The target is large ribosomal subunit protein uL13, or possibly one domain of it: MEVIDAKNTILGRMATEVAKKAMSGEEIAIINSEFAVISGKKEDIFKKYLERKQRGTPQHGPFFPSSPDQIVRRTIRGMLPYKTKKGKEAFRRIKTYVGIPEKYKNMECRKIGKQIDKLKCNFVFIHELSKFLNGKK

The starting design is a 74-residue minibinder: GEEEELEELMEEVLDILEDYEDGVKPEHRAVYEEIRALVRQGRLAEVRRIAREMARKSSGHDADLFGEIFHALQ

Structure prediction before any mutation:
């Protein structure tokens, strides 16, 4: 089991790397999913994801989740050949979490992909996107 | 036929349950297992009603779980 800390990590870059690791047979847990980031302008990102959530009818549009861990998990699924047996097996090797589950609190974790300290443009945390998609609380 | 379509829906809902299993909150564990049992019995109309109710009452991860089940059974 490899534990990856998503905090301050650019979602798309991390998702690509995680998908590759899972296809090679690695078991992966992603923690702190709510603190992953999407690069770009907030209003553009919010509009894009809101449209994805509202696009479908029950019979014709895909369900799009609003929780931080499932947003991350679904992004990784999009990087996998999910319709194949190997892609489905790879996806099952990936687990995503909000915060740090008790079973992983004492495990060494890694950072992969690109971090926000090397980012020169705007970004949005996954928890901000999640709050927006869920509407008022 | 109709039996094959029912089995495909049952498998789809079981896949959704598996995808969300690790994050299910303790207070929803009983209803999660009830839904799983009802799906295995093919009682999908009851699953749809429970999922609708629970999606309205839940937030975050578990609302997504119940919402996705309801969406699949529309």
């Amino acid at each position: 089991m490899e534990v990856i800390d998503a905090k301050n990590t650019i979602l798309g870059r991390m998702a690509t790397e995680v998908a590759k690791k899972a296809m090679s047979g690695e078991e992966i847990a992603i923690i702190n999913s709510e603190f992953a980031v999407i690069s770009g302008k907030k209003e553009d990102i919010f509009k894009k994801y809101l449209e994805r959530k509202q696009r479908g009818t029950p019979q014709h549009g895909p369900f799009f989740p609003s929780s931080p861990d499932q947003i991350v998990r679904r992004t990784i699924r999009g990087m996998l050949p999910y319709k194949t047996k190997k892609g489905k097996e790879a996806f099952r090797r990936i687990k995503t979490y909000v915060g740090i589950p008790e079973k992983y609190k004492n495990m060494e974790c890694r950072k992969i992909g690109k971090q926000i300290d090397k980012l020169k443009c705007n970004f949005v945390f996954i928890h901000e996107l999640s709050k927006f998609l869920n509407g008022k609380k | 036929g109709e039996e094959e379509e029912l089995e495909e829906l049952m498998e789809e809902v079981l896949d959704i349950l598996e995808d969300y299993e690790d994050g299910v909150k303790p207070e929803h564990r009983a209803v999660y297992e009830e839904i799983r049992a009802l799906v295995r019995q093919g009682r999908l109309a009851e699953v749809r009603r429970i999922a609708r109710e629970m999606a309205r009452k839940s937030s975050g991860h578990d609302a997504d779980l119940f919402g996705e089940i309801f969406h699949a059974l529309q």

The target site combines a helical stretch at Pro58–His60, a loop carrying Phe63 and Pro65–Ser67, a helix bearing Asp69, Gln70, Arg73 and Arg74, and a run from Arg92 through a strand to Val98. It offers several positive charges, an acidic side chain and some aromatic surface. Every structure and change in binding described here is computed, and none is measured.

## Design 1: position 71

With p.His71Glu, in the binder's fourth helix, computed binding goes down. The swap replaces a mostly neutral ring with a negative charge. Neither this design nor the start has a reliable placement on the target, so no contact can explain the drop. The start remains the best design so far.

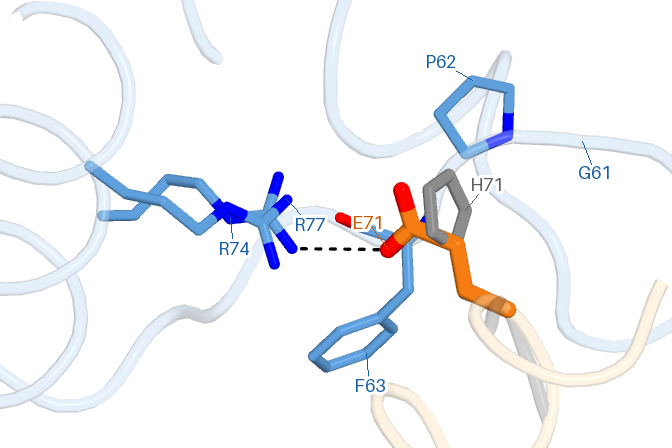
The p.His71Glu swap by target Pro62, Phe63 and Arg74, with the old binder laid onto the new pose; the old side chain is gray, the new one orange and the target blue. Each close-up shows one of several predicted models, with close polar atoms joined by dashes; some don't hold up in repeat predictions, and the text doesn't count them.

## Design 2: position 64

Computed binding goes down with p.Asp64Phe. A small acid on the fourth helix becomes a large hydrophobic ring, but the binding mode is uncertain before and after, leaving the cause open.

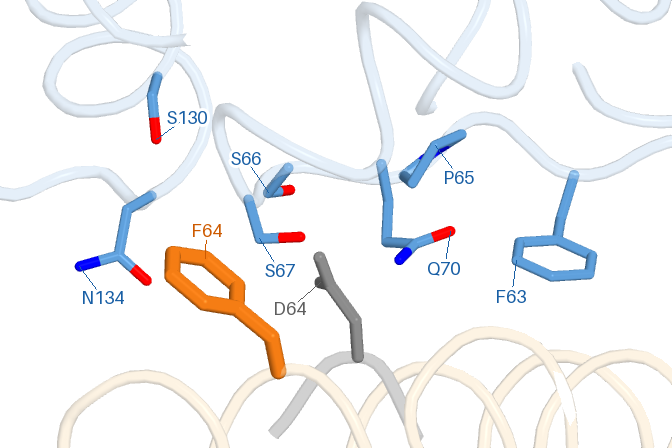
The p.Asp64Phe swap with target Phe63, Pro65, Ser66 and Ser67.

## Design 3: position 68

The swap p.Glu68Thr lowers computed binding. Threonine removes a charge from the fourth helix and is generally less suited to helices than glutamate. Either could matter, but there is no dependable complex to inspect.

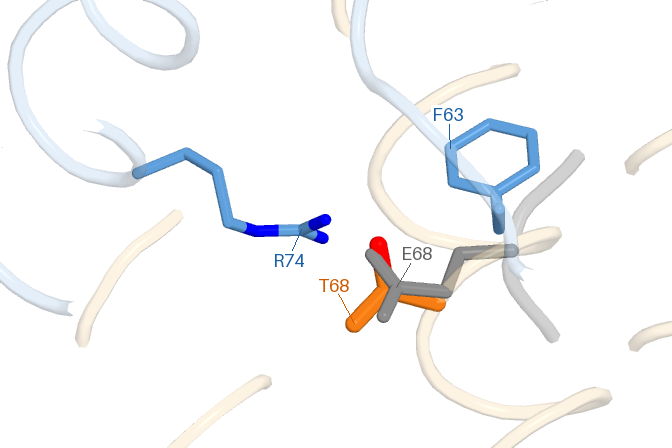
The p.Glu68Thr swap beside target Phe63 and Arg74.

## Design 4: positions 22 and 74

Under p.Asp22Ile/p.Gln74Tyr, computed binding stays about level. Both swaps put greasier side chains at loop positions, the second at the chain's end. The binder still has no settled position, and neither swap is kept.

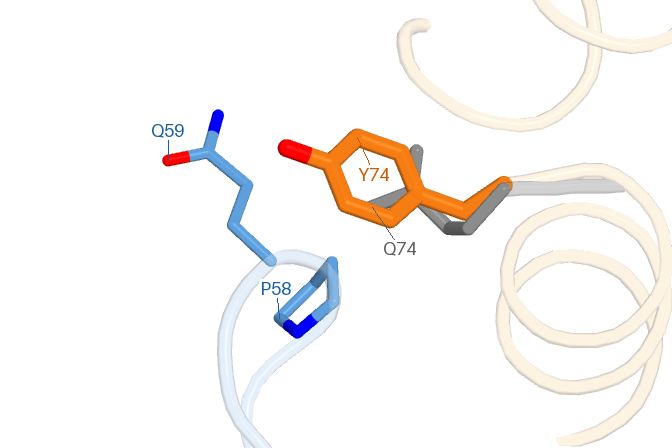
The p.Gln74Tyr swap near target Pro58 and Gln59, with the old binder laid onto the new pose.

## Design 5: position 71

With p.His71Arg, computed binding goes down. A positive charge here now joins a negative one in faring worse than histidine, though the docking is too uncertain to show why.

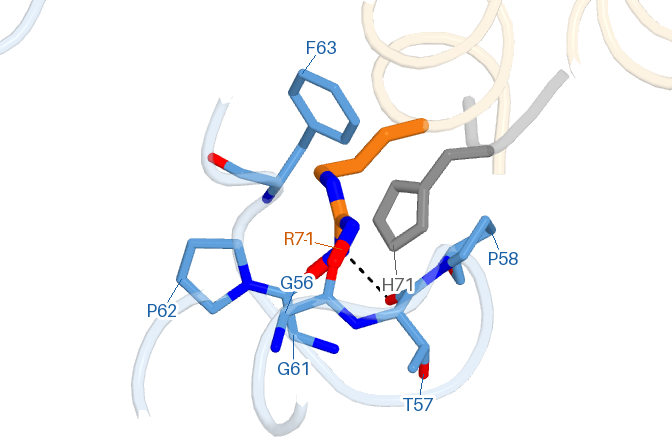
The p.His71Arg swap with target Pro58, Gly61, Pro62 and Phe63.

## Design 6: position 68

For p.Glu68Gln, computed binding falls. Glutamine keeps nearly the shape of glutamate while dropping its charge. That hints that the charge matters, although no partner on the target can be assigned with confidence.

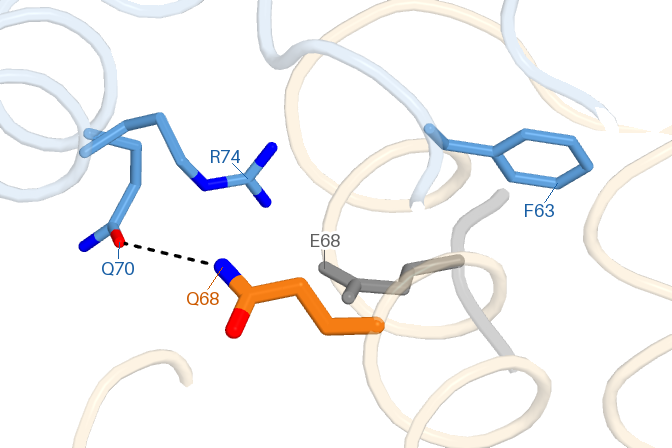
The p.Glu68Gln swap among target Phe63, Gln70 and Arg74.

## Design 7: position 19

In the binder's first helix, p.Asp19Gln sends computed binding down. The side chain becomes both longer and neutral, and without trustworthy contacts the two effects cannot be separated.

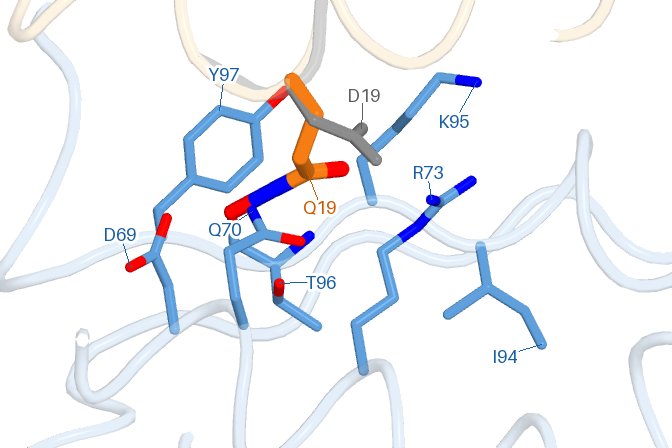
The p.Asp19Gln swap near target Gln70, Arg73 and Thr96, with the old binder laid onto the new pose.

## Design 8: position 20

Computed binding drops with p.Tyr20Lys. An aromatic ring on the first helix gives way to a flexible, positive side chain. The placement remains unresolved, and the start is still the best design so far.

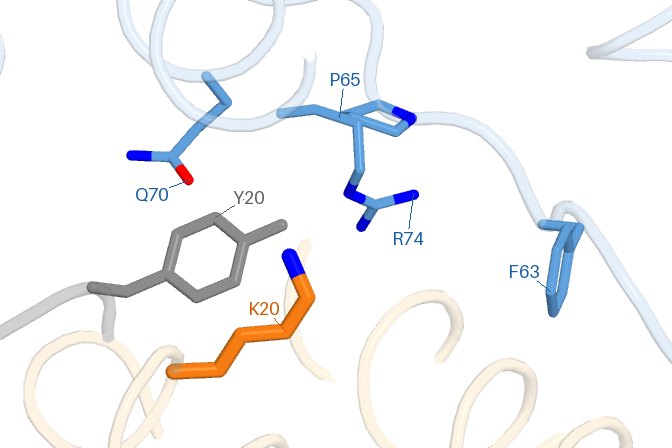
The p.Tyr20Lys swap with target Phe63, Pro65, Gln70 and Arg74.

## Design 9: positions 22 and 61

With p.Asp22Tyr/p.His61Arg, computed binding goes up sharply, and the binder takes a well-defined position on the target. Its Tyr22, in the loop after the first helix, lies against target Asp69 and Tyr97 and hydrogen-bonds to Asp69 and the backbone of Val98. Its Arg61, on the fourth helix, rests against target Ser67 and Asp69 and forms a salt bridge with the latter.

Both new side chains thus meet the same target acid, which the old binder Asp22 might have repelled. This complementarity plausibly anchors the complex, but the swaps arrive together and neither can take the credit alone. Both are carried forward in the best design so far.

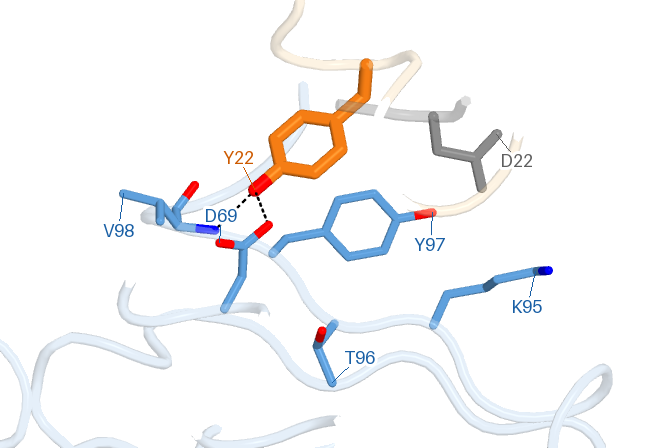
The p.Asp22Tyr swap with target Asp69, Tyr97 and Val98.

## Design 10: position 71

The swap p.His71Phe takes computed binding down. Binder His71 sits against target Pro62 and Phe63 and hydrogen-bonds to the backbone of target Gly61. Phenylalanine preserves the packing but cannot make that bond, and a new salt bridge from binder Asp19 to target Lys95 does not make up the difference. Given the earlier glutamate and arginine results, this position seems to suit a compact ring with polar atoms. Histidine stays.

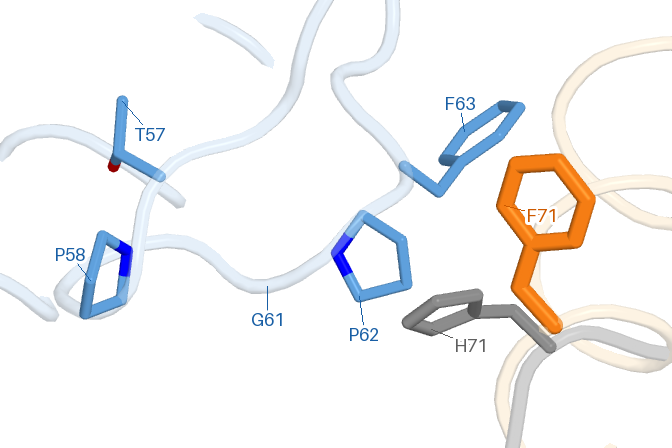
The p.His71Phe swap beside target Gly61, Pro62 and Phe63.

## Design 11: position 64

Computed binding goes down steeply with p.Asp64His. Binder Asp64 nestles against target Phe63 and Pro65 and hydrogen-bonds to the backbone of Ser66 and Ser67. With histidine, the binder loses its defined placement. A small carboxylate is well suited to accepting bonds from a loop's backbone NH groups, and a bulkier ring probably cannot take over that role, which also fits the phenylalanine result in design 2.

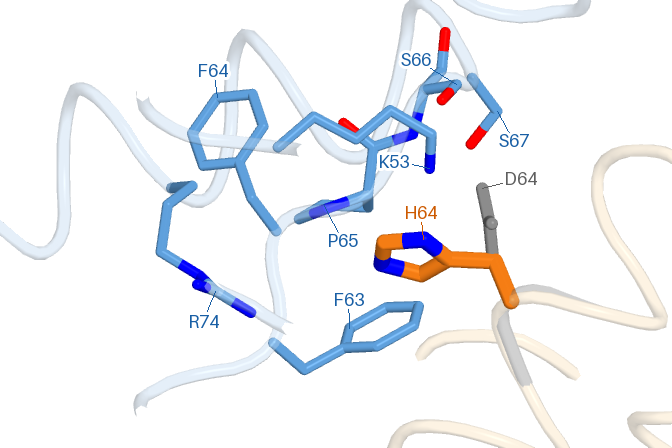
The p.Asp64His swap by target Phe63, Pro65, Ser66 and Ser67, with the variant laid onto the earlier design's pose.

## Design 12: position 19

With p.Asp19Asn, computed binding goes up. Binder Asp19 leans on target Arg73 and forms a salt bridge with it, while its backbone hydrogen-bonds to target Gln70. Asn19 still leans on Arg73, now with a hydrogen bond in place of the salt bridge, and the Gln70 bond is gone.

One helical turn away, binder Asp15 gives up a salt bridge with target Arg92 and gains bridges with Arg73 and Lys95. Removing one of two neighbouring negative charges may let the other pair more favorably, so a swap is worth judging by its surroundings too. Asn19 joins Tyr22 and Arg61 in the best design so far.

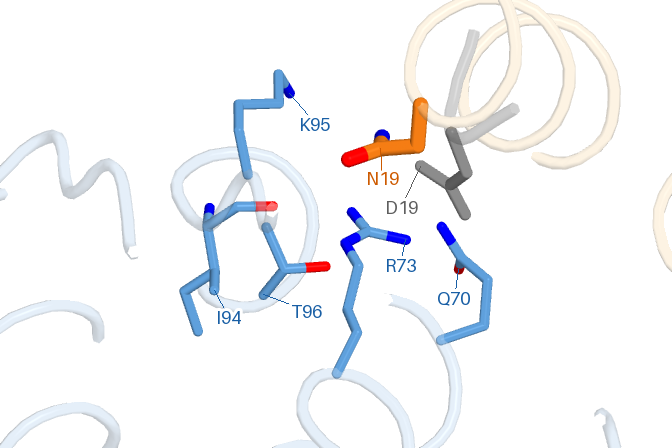
The p.Asp19Asn swap with target Gln70, Arg73 and Lys95.

## Design 13: positions 19 and 31

The pair p.Asn19Gln/p.Val31Ala brings computed binding far down. Binder Gln19 keeps the hydrogen bond and packing with target Arg73, touches Gln70, and bonds to both the side chain and backbone of Thr96. Binder His71 also gains a contact with target Gly61. Position 31, on the second helix, makes no lasting target contact with either residue.

These added contacts do not explain the loss. Glutamine may be too long, in keeping with design 7, or alanine may weaken the binder's own packing. The pair cannot distinguish these possibilities, and neither swap is kept.

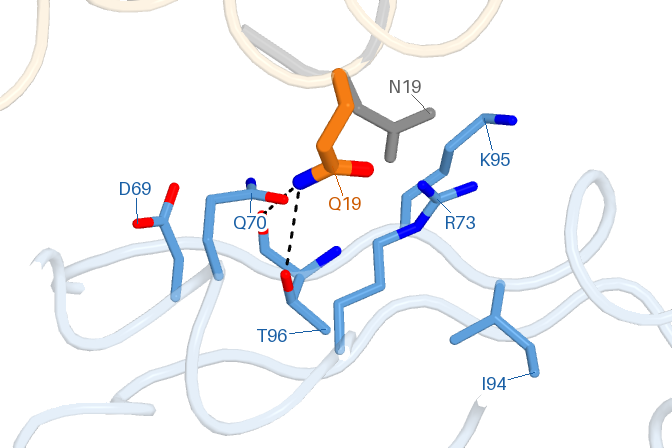
The p.Asn19Gln swap among target Gln70, Arg73 and Thr96.

## Design 14: position 68

For p.Glu68Leu, computed binding goes down by a wide margin. Binder Glu68 forms a salt bridge with target Arg74, whereas leucine only settles against target Phe63. The bridge from binder Asp15 to target Lys95 disappears too. Hydrophobic contact appears to be a poor substitute for the charge pair, consistent with the earlier threonine and glutamine results.

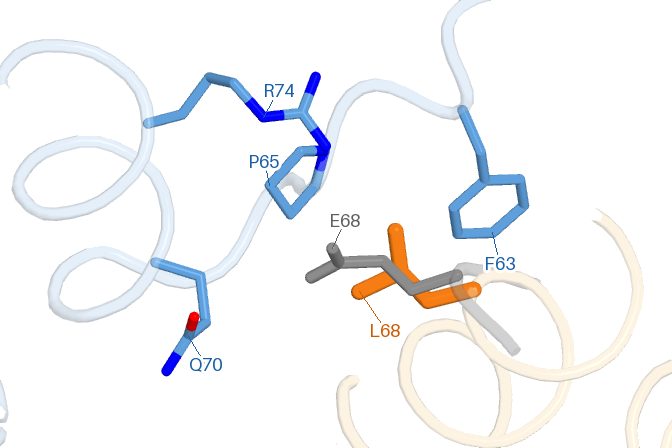
The p.Glu68Leu swap between target Phe63 and Arg74.

## Design 15: position 61

With p.Arg61Trp, computed binding falls heavily. Binder Arg61 lies along target Ser67 and pairs with Asp69, while the tryptophan design has no reliable placement. A broad, neutral ring cannot supply the salt bridge and may also crowd the target loop. Arginine is retained.

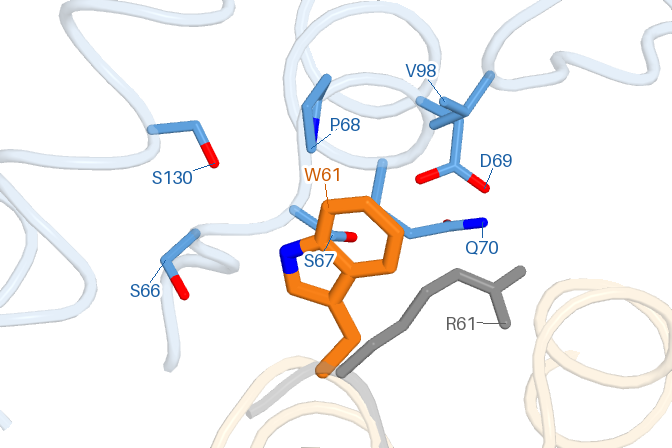
The p.Arg61Trp swap with target Ser67, Pro68 and Asp69.

## Design 16: position 68

Computed binding goes down sharply with p.Glu68Arg. The salt bridge to target Arg74 is lost, and the binding mode becomes uncertain. Reversing the charge would set two arginines against each other, so repulsion is a likely contributor. Every replacement tried here lacks the negative charge, and every one fares worse.

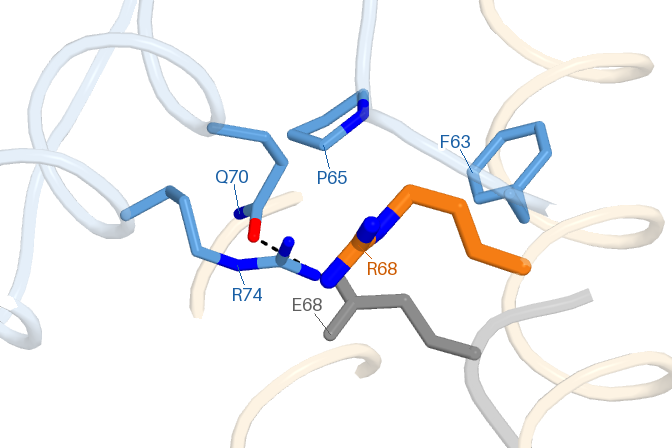
The p.Glu68Arg swap near target Phe63, Gln70 and Arg74.

## Design 17: positions 9 and 68

Combining p.Leu9Gln/p.Glu68Leu gives a large fall in computed binding. Position 9, on the binder's first helix, has no consistent target contact before or after. Leu68 again trades the bridge with target Arg74 for contact with Phe63. Binder Asp15 loses its bridge to target Lys95, and binder Asp64 loses its bond to the backbone of target Ser67. Since p.Glu68Leu alone causes a large drop in design 14, it is probably enough to explain this one, leaving the effect of Gln9 unclear.

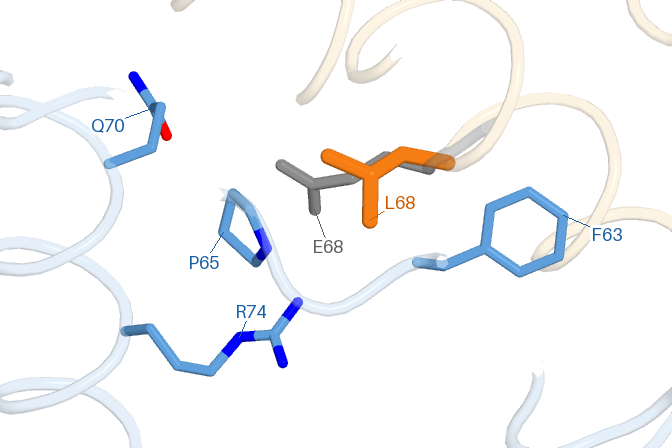
The p.Glu68Leu swap with target Phe63, Pro65, Gln70 and Arg74.

## Design 18: positions 20 and 67

With p.Tyr20Ser/p.Gly67Met, computed binding goes far down. Beforehand, binder Tyr20 rests on target Gln70, and binder Gly67, on the fourth helix, makes no persistent target contact. Afterwards, the complex has no dependable arrangement. Serine may remove useful ring packing, as lysine might in design 8, or methionine may add bulk where there is little room. Neither swap is tested alone, and neither is kept.

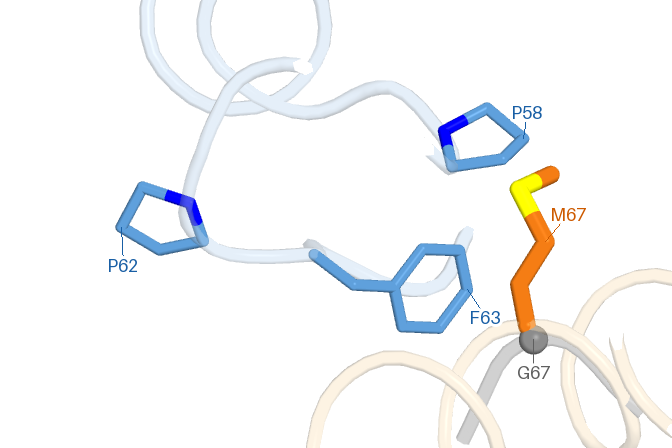
The p.Gly67Met swap beside target Pro58, Pro62 and Phe63.

## What this target wants

The best design overall is design 12, carrying p.Asp19Asn/p.Asp22Tyr/p.His61Arg: GEEEELEELMEEVLDILENYEYGVKPEHRAVYEEIRALVRQGRLAEVRRIAREMARKSSGRDADLFGEIFHALQ

Its computed binding is far above that of the start, and its interface is predicted with confidence.

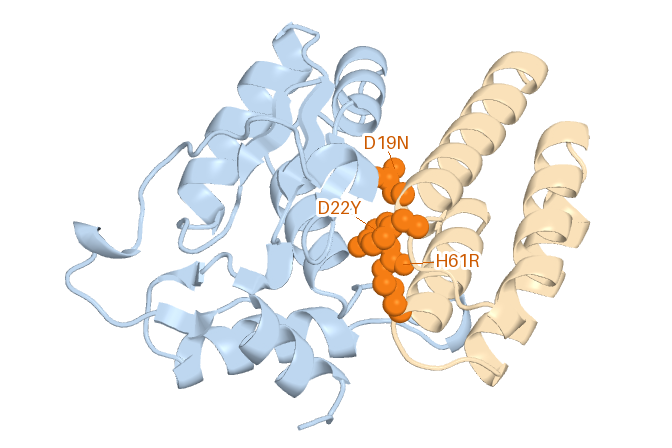
The whole final complex, with the target pale blue, the binder pale orange and the side chains that differ from the start as orange spheres.

The predictions favor a binder that matches the target's charges one region at a time. Around target Asp69, they favor binder Arg61 as a positive partner and Tyr22 as a hydrogen-bonding ring that also covers target Tyr97, although the gain from these two is seen only jointly. On the fourth helix, they favor a small acid at binder position 64 for the backbone of target Ser66 and Ser67, and glutamate at 68 for target Arg74. Histidine is preferred at binder position 71, where it finally lies against target His60 and Phe63.

On the first helix, the predictions favor a short, neutral amide at position 19, next to an Asp15 that pairs with target Arg73 and Lys95, and they support keeping Tyr20 against target Gln70. Binder Glu11 and Glu18 add salt bridges to target Arg92 and Lys95 respectively, Glu12 bonds to target Tyr82, and binder Phe70 and Gln74 meet target Gln59. These outer contacts, like those of Asp15, are modelled but not tested by isolated swaps.

The changes to avoid, by these predictions, are tryptophan at binder position 61, bulky rings at 64, loss or reversal of the charge at 68, and charged or purely hydrophobic replacements at 71. Lengthening position 19 also looks unpromising. Well-placed polar partners appear to count for more on this surface than extra bulk or additional contacts.